The target was a lipocalin-like domain-containing protein from Cyclobacteriaceae, possibly a single domain of that protein.

Target sequence: MRTVLKYYLIFIFFAFTACTGTDPEDPKKSAEEIAIEKLAGASGSQTWSLDNGGSISKDGIIVTNDFDGFEIRFIANNAGKTYTAKNSNLLFDTNGNWAFSGGNYDKIILSGIQPASNKEISFTVNQDKLRLEFVVPAPQNARVNALAGFYVIDLTILN

Starting minibinder sequence: SEIEEVEEALKENFRWFVRNYKKLRARIERGDDPEEAKRQLPKLFELYIIDYSSLKEQYEELKNQ

The two are predicted to dock like this:
């Protein structure tokens, strides 16, 4: 009696699941899911680095040597969207949250207190390469800000 | 005014320095990637000094007008 009732309840559960999962082919990924997978990888964590020909420029001037060992990792999972960074010459926080900016899933904003924080960052992923573009504004009436400028950061996947 | 704007930039530069110094020291003390944090300390001081020197020069120019 228990065994038969147990299988009956399991059968009913499967029937309800089948009814709610109207059997389409694999659901297509949304533009958001595609962009997350590009930045954070299929596993939900992806590190990008200057290895294999990466570079950083500020106002069209190569400044890569100021950022030796720079890495940024994008993480996306059920707990949220977070990032870590190393060796950024204080351009980025060591960790924080990231979120898409706008509706085209080609721009992000990083939380934090560093010059790149709370700035709209345009990103482009092409295979194993990531380009980040953003402006760090100079303080009003300041002639110099050591980290101010227009940045182009070209990175590759760190495996 | 221009002088007030430079004064505020000096204050913000110092607040930014203090926040980062505390964060880096805390990471070193708790062992949270302490070697990376130690590498950032001299960079933090360098950035602060560069911006402070520029802002201070601007302040003195405006003050002497």
């Amino acid at each position: 009696m228990r065994t038969v009732l147990k299988y009956y309840l399991i059968f009913i559960f499967f029937a309800f699941t089948a009814c709610t999962g109207t059997d389409p082919e694999d659901p297509k990924k949304s533009a958001e899911e595609i962009a997350i997978e590009k930045l954070a990888g299929a596993s939900g964590s992806q590190t990008w680095s200057l290895d294999n020909g990466g570079s950083i420029s500020k106002d069209g001037i190569i400044v890569t040597n100021d950022f030796d060992g720079f890495e940024i990792r994008f993480i996306a999972n059920n707990a949220g969207k977070t990032y870590t960074a190393k060796n950024s010459n204080l351009l980025f926080d060591t960790n924080g949250n990231w979120a898409f900016s706008g509706g085209n899933y080609d721009k992000i904003i990083l939380s934090g207190i560093q010059p790149a924080s709370n700035k709209e960052i345009s990103f482009t992923v092409n295979q194993d390469k990531l380009r980040l573009e953003f402006v760090v504004p100079a303080p009003q009436n300041a002639r110099v800000n050591a980290l101010a400028g227009f940045y182009v950061i070209d990175l590759t996947i760190l495996n | 005014s221009e002088i007030e704007e430079v004064e505020e930039a000096l204050k913000e530069n110092f607040r930014w320095f203090v926040r980062n110094y505390k964060k880096l020291r805390a990471r070193i003390e708790r062992g949270d990637d302490p070697e990376e944090a130690k590498r950032q300390l001299p960079k933090l001081f360098e950035l602060y000094i560069i911006d402070y020197s520029s802002l201070k020069e601007q302040y003195e120019e405006l003050k002497n007008q």

All structures and binding effects described here were computed, and none was measured.

The first trial made three mutations in helix 2 of the starting binder: E36->D, K43->E and D51->S. E36 had hydrogen-bonded to the backbone of target N87, and K43 had rested against target N89. D51 had lain against target N145 and hydrogen-bonded to the backbone of A146. The variant was predicted to bind far worse, and the starting sequence remained the working design. No reliable complex emerged. Shorter side chains at 36 and 51 may have failed to reach the target backbone, although the effects could not be separated.

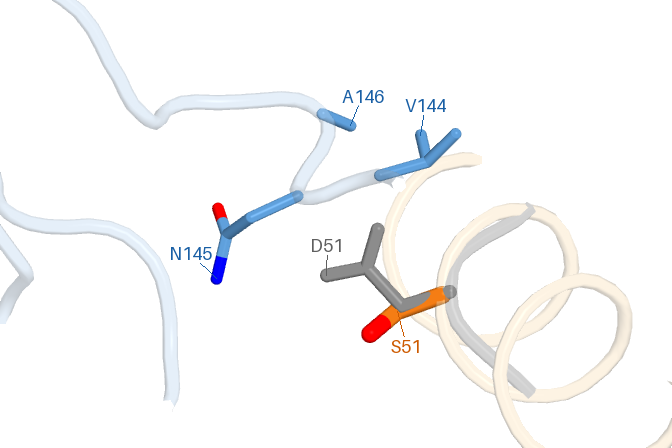
D51->S laid onto the earlier pose near target V144, N145 and A146, with the old side chain gray, the new one orange and target residues blue. Dashes in these pictures mark polar contacts in a single prediction; the description keeps to bonds found in a majority of the models.

Trial 2 combined E2->L, N20->D and L47->V. In helix 1, E2 had only grazed target N141, while N20 had hydrogen-bonded to target Q114. In helix 2, L47 had sat against target L90 and L147. The model rated this variant much less likely to bind and could not place it with confidence. Valine may have been too short for the target's leucines, and aspartate lacks the hydrogen-bond donor of asparagine.

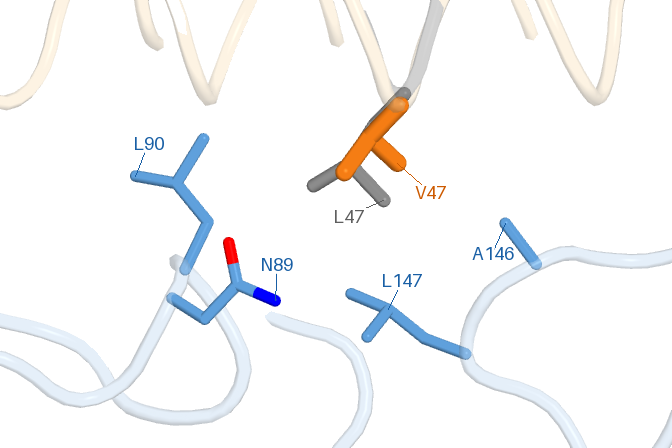
L47->V overlaid on the earlier pose, with target N89, L90, A146 and L147.

In trial 3, the mutations were E2->F, E5->M and E61->Q. E2 and E5 had both been near target N141, with E5 hydrogen-bonded to it, and E61 had formed a salt bridge with target R143. Predicted binding fell sharply, and the binder's position became uncertain. Removing these acidic side chains may have cost polar pairings with the target's N141 and R143.

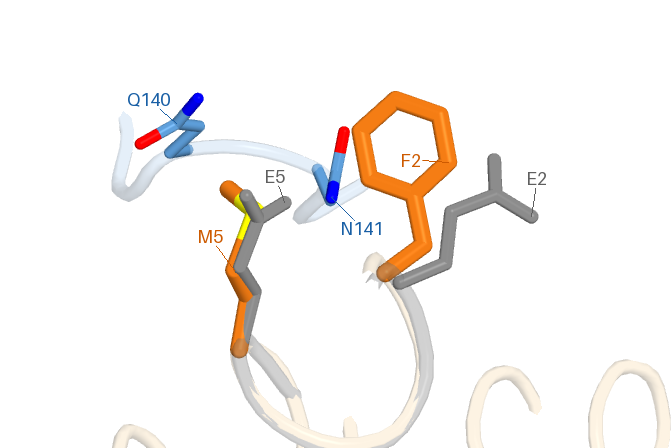
E2->F and E5->M overlaid on the earlier pose beside target Q140 and N141.

Trial 4 tested E36->D alone, shortening the side chain that bonded to the backbone of target N87. This variant was less likely to bind, by the model, and again had no dependable pose. Since the charge was unchanged, reach or geometry probably mattered. The loss was smaller than in trial 1, suggesting that K43->E, D51->S or both had added to the earlier one.

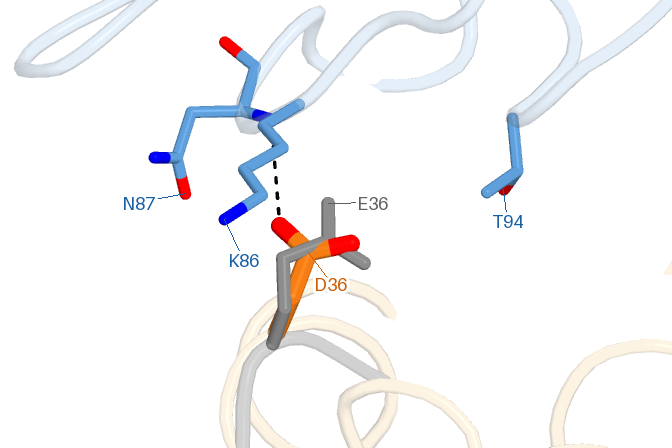
E36->D with target K86, N87 and T94.

Trial 5 introduced A9->G and W16->R in helix 1. A9 had made no lasting target contact, whereas W16 had lain against target L90 and hydrogen-bonded to Q114. The pair was predicted to bind better and became the working design. G9 brushed target A142, and R16 had no persistent partner. Binder K43 gained a hydrogen bond to the backbone of target D66, and binder L55 met target V144. Binder E5 lost its bond to target N141, and binder Q58 left target R143. Removing bulk may have let the helices settle differently, but neither mutation could be credited alone.

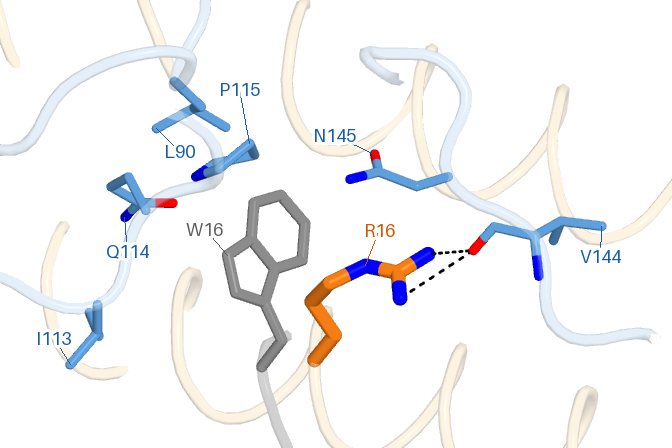
W16->R with target L90, I113, Q114, P115, V144 and N145.

R27->K, K43->R and L47->I followed in trial 6. R27 had hydrogen-bonded to target T94, K43 had engaged target N89 and the D66 backbone, and L47 had touched target L90 and L147. The prediction was for much worse binding, so the working design was kept. K27 barely reached T94, R43 retained N89 without D66, and I47 exchanged L90 for A146. Binder Q40 also lost its bond to the target N89 backbone. New hydrogen bonds from binder D51, S54 and Q58 to the target's N141–N145 stretch apparently did not compensate for the looser hold around N89 and L90.

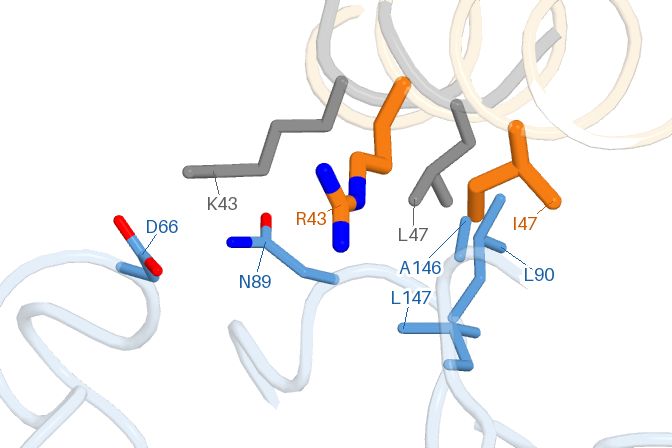
L47->I and K43->R with target D66, N89, L90, A146 and L147.

Trial 7 comprised R16->A, K23->R and D51->W. R16 had lacked a steady partner, and K23 had leaned on target I113. D51 had fitted against target V144 and N145 while bonding to the A146 backbone. By the model, binding became far less likely, and no trustworthy complex was obtained. A plausible contributor was tryptophan, which is much bulkier than aspartate and cannot accept a hydrogen bond in its place.

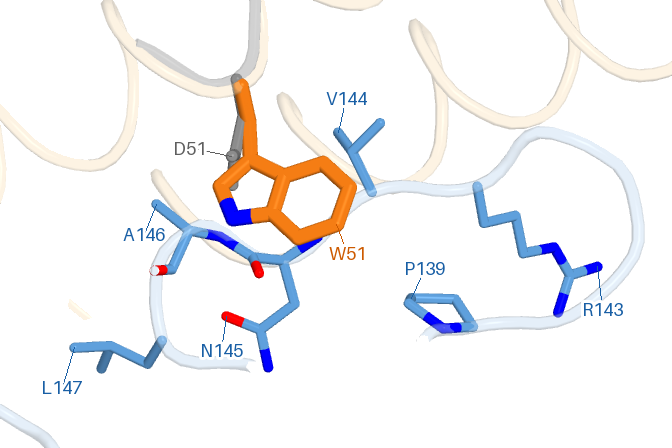
D51->W overlaid on the earlier pose, with target P139 and R143 through L147.

Trial 8 returned to E36->D, now in the working design from trial 5, where E36 touched target K86 and bonded to the N87 backbone. The variant was predicted to bind worse. D36 preserved both interactions, so the contacts did not explain the loss. Aspartate's weaker preference for helices may have contributed.

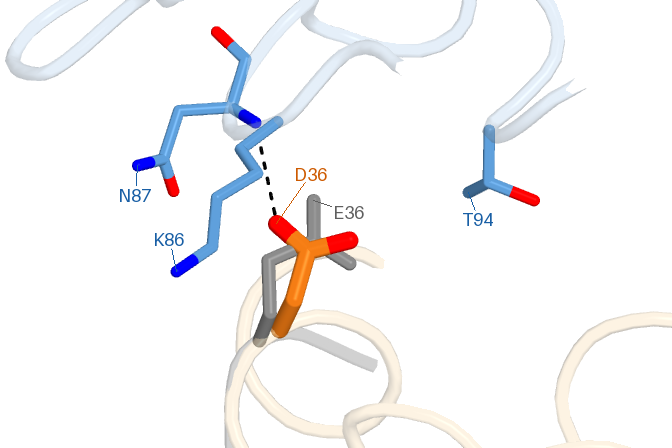
E36->D beside target K86, N87 and T94.

The single mutation in trial 9 was L44->A, at a helix 2 position that had pressed against target L90. The model judged the variant more likely to bind, and it was carried forward. A44 only skimmed L90, and binder K43 lost its bond to target D66. These contacts offered no direct explanation, though a small, helix-favoring residue may have left L90 more room.

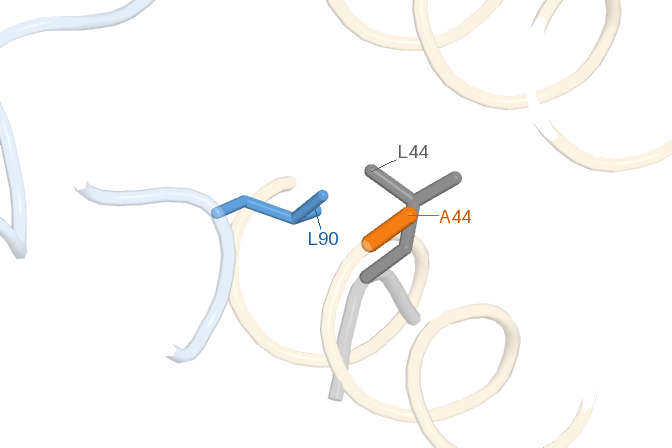
L44->A next to target L90.

Trial 10 made L47->F, enlarging the residue that lay against target L90 and L147. Predicted binding worsened, and leucine was retained. F47 touched target N89, A146 and L147 but no longer L90, while binder D51 gained a hydrogen bond to target N145. Isoleucine had also lost L90 in trial 6, suggesting that spanning both target leucines required a particular shape as well as hydrophobicity.

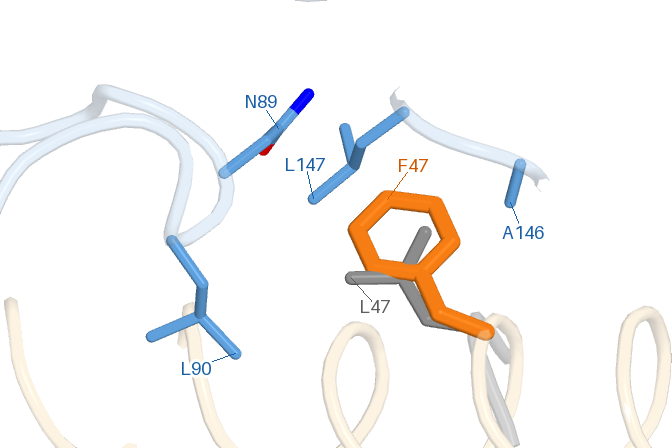
L47->F with target N89, L90, A146 and L147.

Trial 11 paired L24->F with Q58->E. L24 in helix 1 had been in marginal contact with target L90, and Q58 in helix 2 had hydrogen-bonded to the backbone of target A142. The variant was much less likely to bind, by the model, and its placement was unresolved. Phenylalanine may have crowded L90, or glutamate may have been unable to replace a bond donated by the glutamine amide.

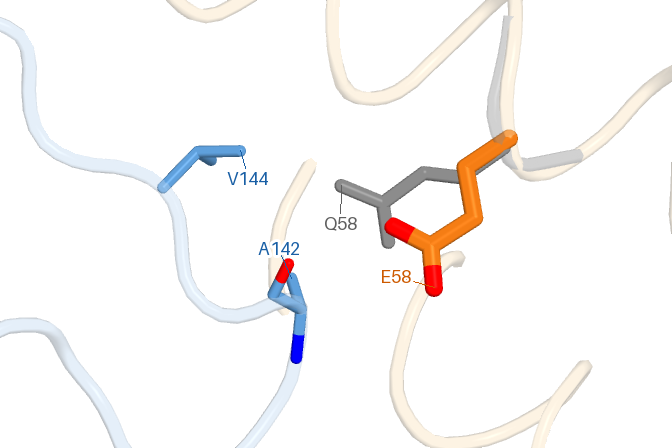
Q58->E overlaid on the earlier pose near target A142 and V144.

In trial 12, L10->F, K23->M and K56->L were made together. Only K23 had been in steady contact with the target, at I113. The variant was predicted to bind better and became the working design. M23 lightly touched target L90 and Q114, while F10 and L56 made no regular target contact. Binder V6 now met target A142, and binder E12 lay along target R143 in a salt bridge. Binder S54 eased away from target V144, and binder L55 left target A142. The mutations may have acted indirectly by bringing helix 1 toward this target loop, but their separate roles were unknown.

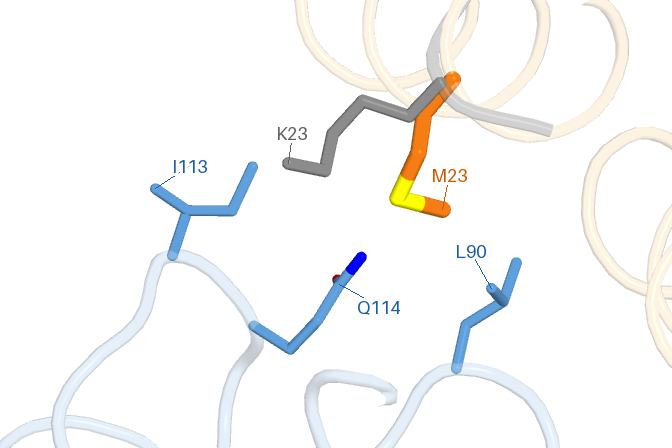
K23->M with target L90, I113 and Q114.

Trial 13 examined S54->D, at a helix 2 position that had just reached target V144. Predicted binding was essentially unchanged, and serine stayed. D54 sat more firmly against V144, and binder R27 settled against target T94. A carboxylate beside a nonpolar valine probably offered little despite the added contact.

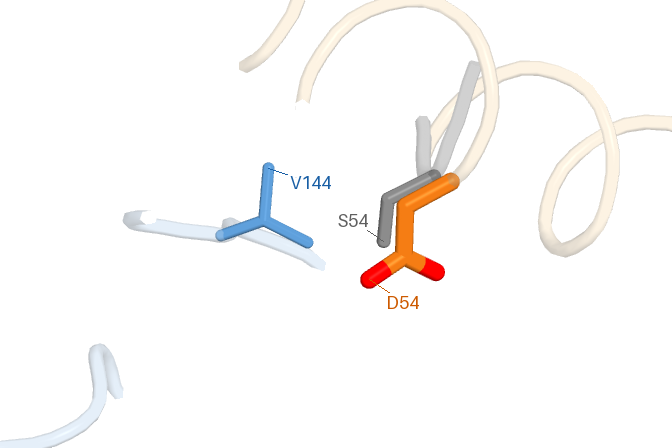
S54->D beside target V144.

Trial 14 introduced E12->Q and L24->Q. E12 had formed the salt bridge with target R143, and L24 had grazed target L90. The model found this variant less likely to bind. Q12 left R143 and only brushed target V144, while Q24 remained at the edge of L90. Binder R16 lost a hydrogen bond to the V144 backbone, and binder Q40 moved from target N87 toward L90. Loss of the charge pair was a likely contributor, although E12->Q was not tested alone.

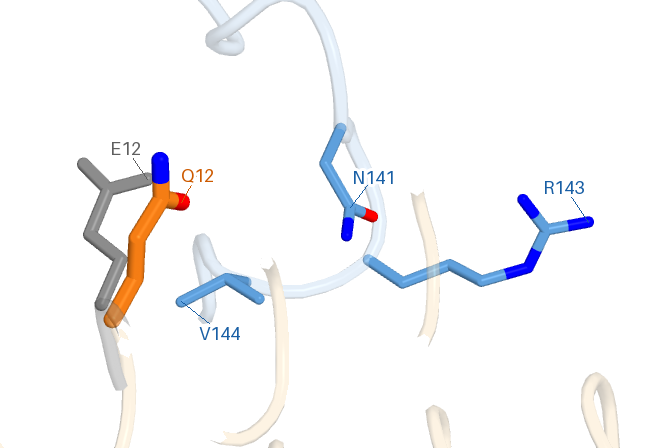
E12->Q with target N141, R143 and V144.

Trial 15 combined E12->Y, L24->P and R27->K. E12 had paired with target R143, while L24 and R27 had lightly touched target L90 and T94, respectively. Binding was predicted to be far worse. Y12 lay against target P139 and V144, P24 had no regular target contact, and K27 hydrogen-bonded to T94. Binder E2 and E5 took over the pairing with R143, but binder V6, R16 and Q40 lost their contacts with target A142, V144 and N87. Proline may well have distorted helix 1, compounding the loss of E12.

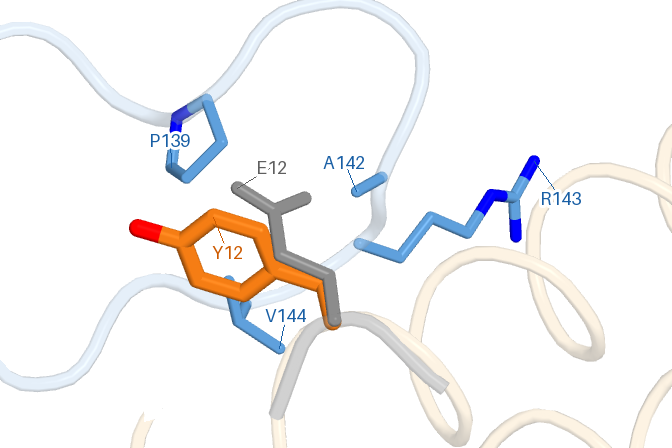
E12->Y with target P139, A142, R143 and V144.

Trial 16 brought E36->D and S54->D together. E36 had engaged target K86 and the N87 backbone, and S54 had skimmed target V144. The variant was about as likely to bind as the working design, by the model, and was not adopted. D36 kept its predecessor's interactions, and D54 moved against V144. Binder L24 and R27 drew closer to target L90 and T94, while binder E12 lost its salt bridge. The cost of E36->D thus appeared to depend on the surrounding sequence.

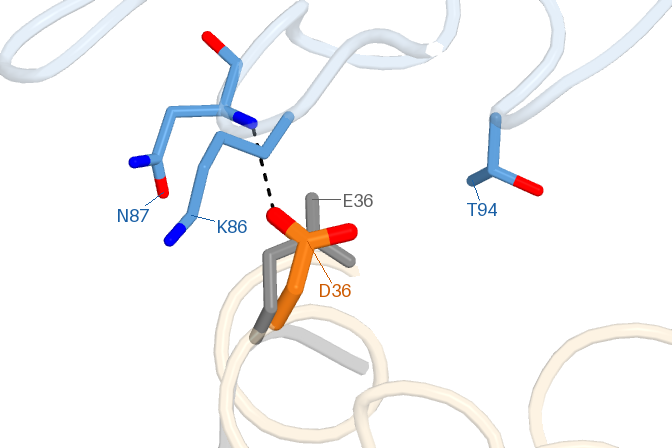
E36->D shown with target K86, N87 and T94.

The mutations in trial 17 were D33->T, L47->R and S54->F. D33, in the loop between the helices, had formed a salt bridge with target K86. L47 had spanned target L90 and L147, and S54 had been close to target V144. A large drop in binding was predicted, with no credible bound arrangement. Removing a charge pair and placing arginine among the target's leucines were both plausible causes.

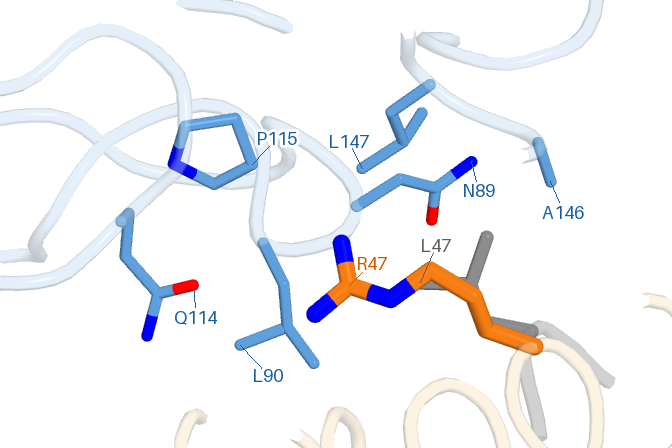
L47->R with target N89, L90, Q114, P115, A146 and L147.

Trial 18 tested E5->Q, where the glutamate had rested against target N141. The predicted likelihood of binding hardly moved, and glutamate was kept. Q5 made the same contact, suggesting that it did not depend on charge.

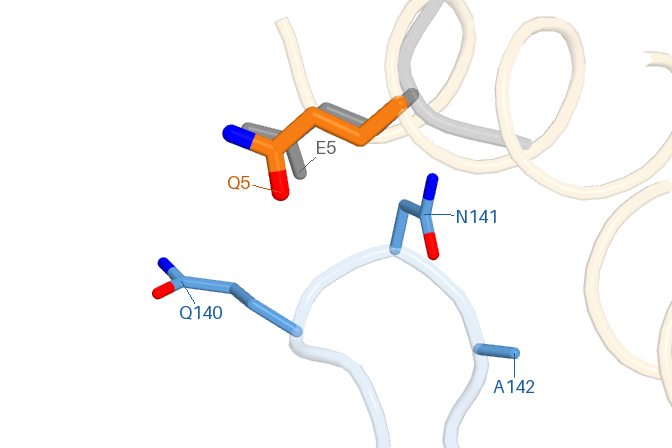
E5->Q with target Q140, N141 and A142.

Trial 19 made E36->Q, D51->S and L55->F. E36 had engaged target K86 and N87, D51 had nestled against target V144 through A146, and L55 had touched V144. The variant was predicted to bind much worse and could not be positioned reliably. Losing an acid beside K86, shortening the partner of the A146 backbone and adding bulk at V144 could each have contributed.

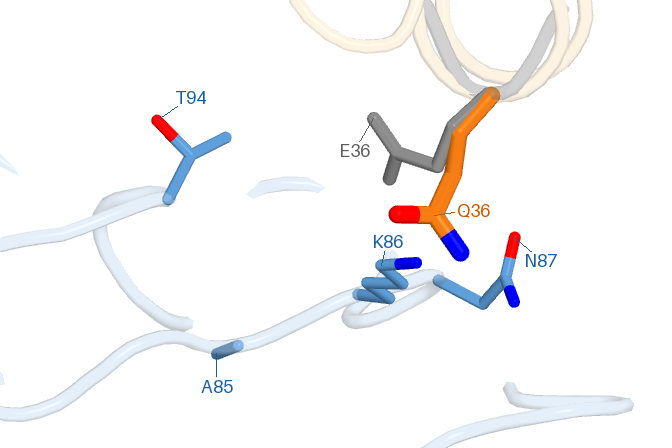
E36->Q overlaid on the earlier pose, with target A85, K86, N87 and T94.

The best design overall was that of trial 12, carrying A9->G, L10->F, W16->R, K23->M, L44->A and K56->L. It was predicted to bind far better than the starting design, and its interface was modelled with confidence.

Final sequence: SEIEEVEEGFKENFRRFVRNYKMLRARIERGDDPEEAKRQLPKAFELYIIDYSSLLEQYEELKNQ

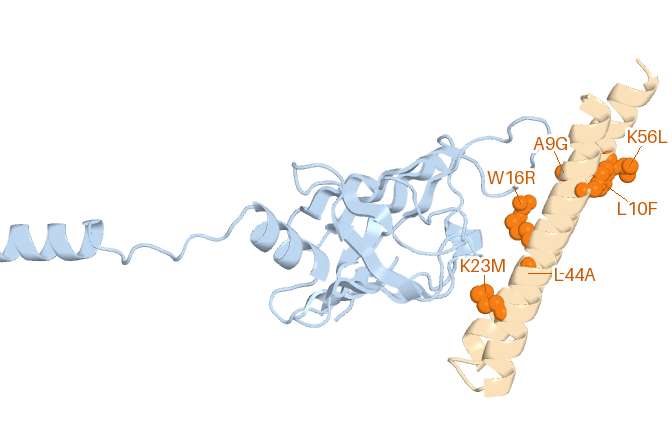
The final complex, with the target pale blue, the binder pale orange and side chains that differ from the start shown as orange spheres.

Overall, the predictions favored a small hydrophobic center surrounded by polar contacts. At the center, leucine at binder position 47 spanned target L90 and L147, alanine was preferred to leucine at 44, and binder I50 and L55 met target A146 and V144. Binder D51 bonded to the A146 backbone, and every variant replacing it was predicted to bind far worse, though all carried other mutations.

On one side, target K86 was met by acidic binder D33 and E36, with glutamate the safer choice at 36, while binder R39, Q40 and K43 lined target N87 and N89. On the other, binder E12 paired with target R143, and binder R16 bonded to the V144 backbone. Binder R19 and N20 engaged target I113 and Q114. Glutamine at 5 and aspartate at 54 were tolerated without predicted gain.

The predictions argued against phenylalanine at 47 and, on the weaker evidence of combined mutations, against other replacements at 47 or 51, removal of the acids facing target K86 and R143, and proline within helix 1. Added contact alone did not reliably improve predicted binding.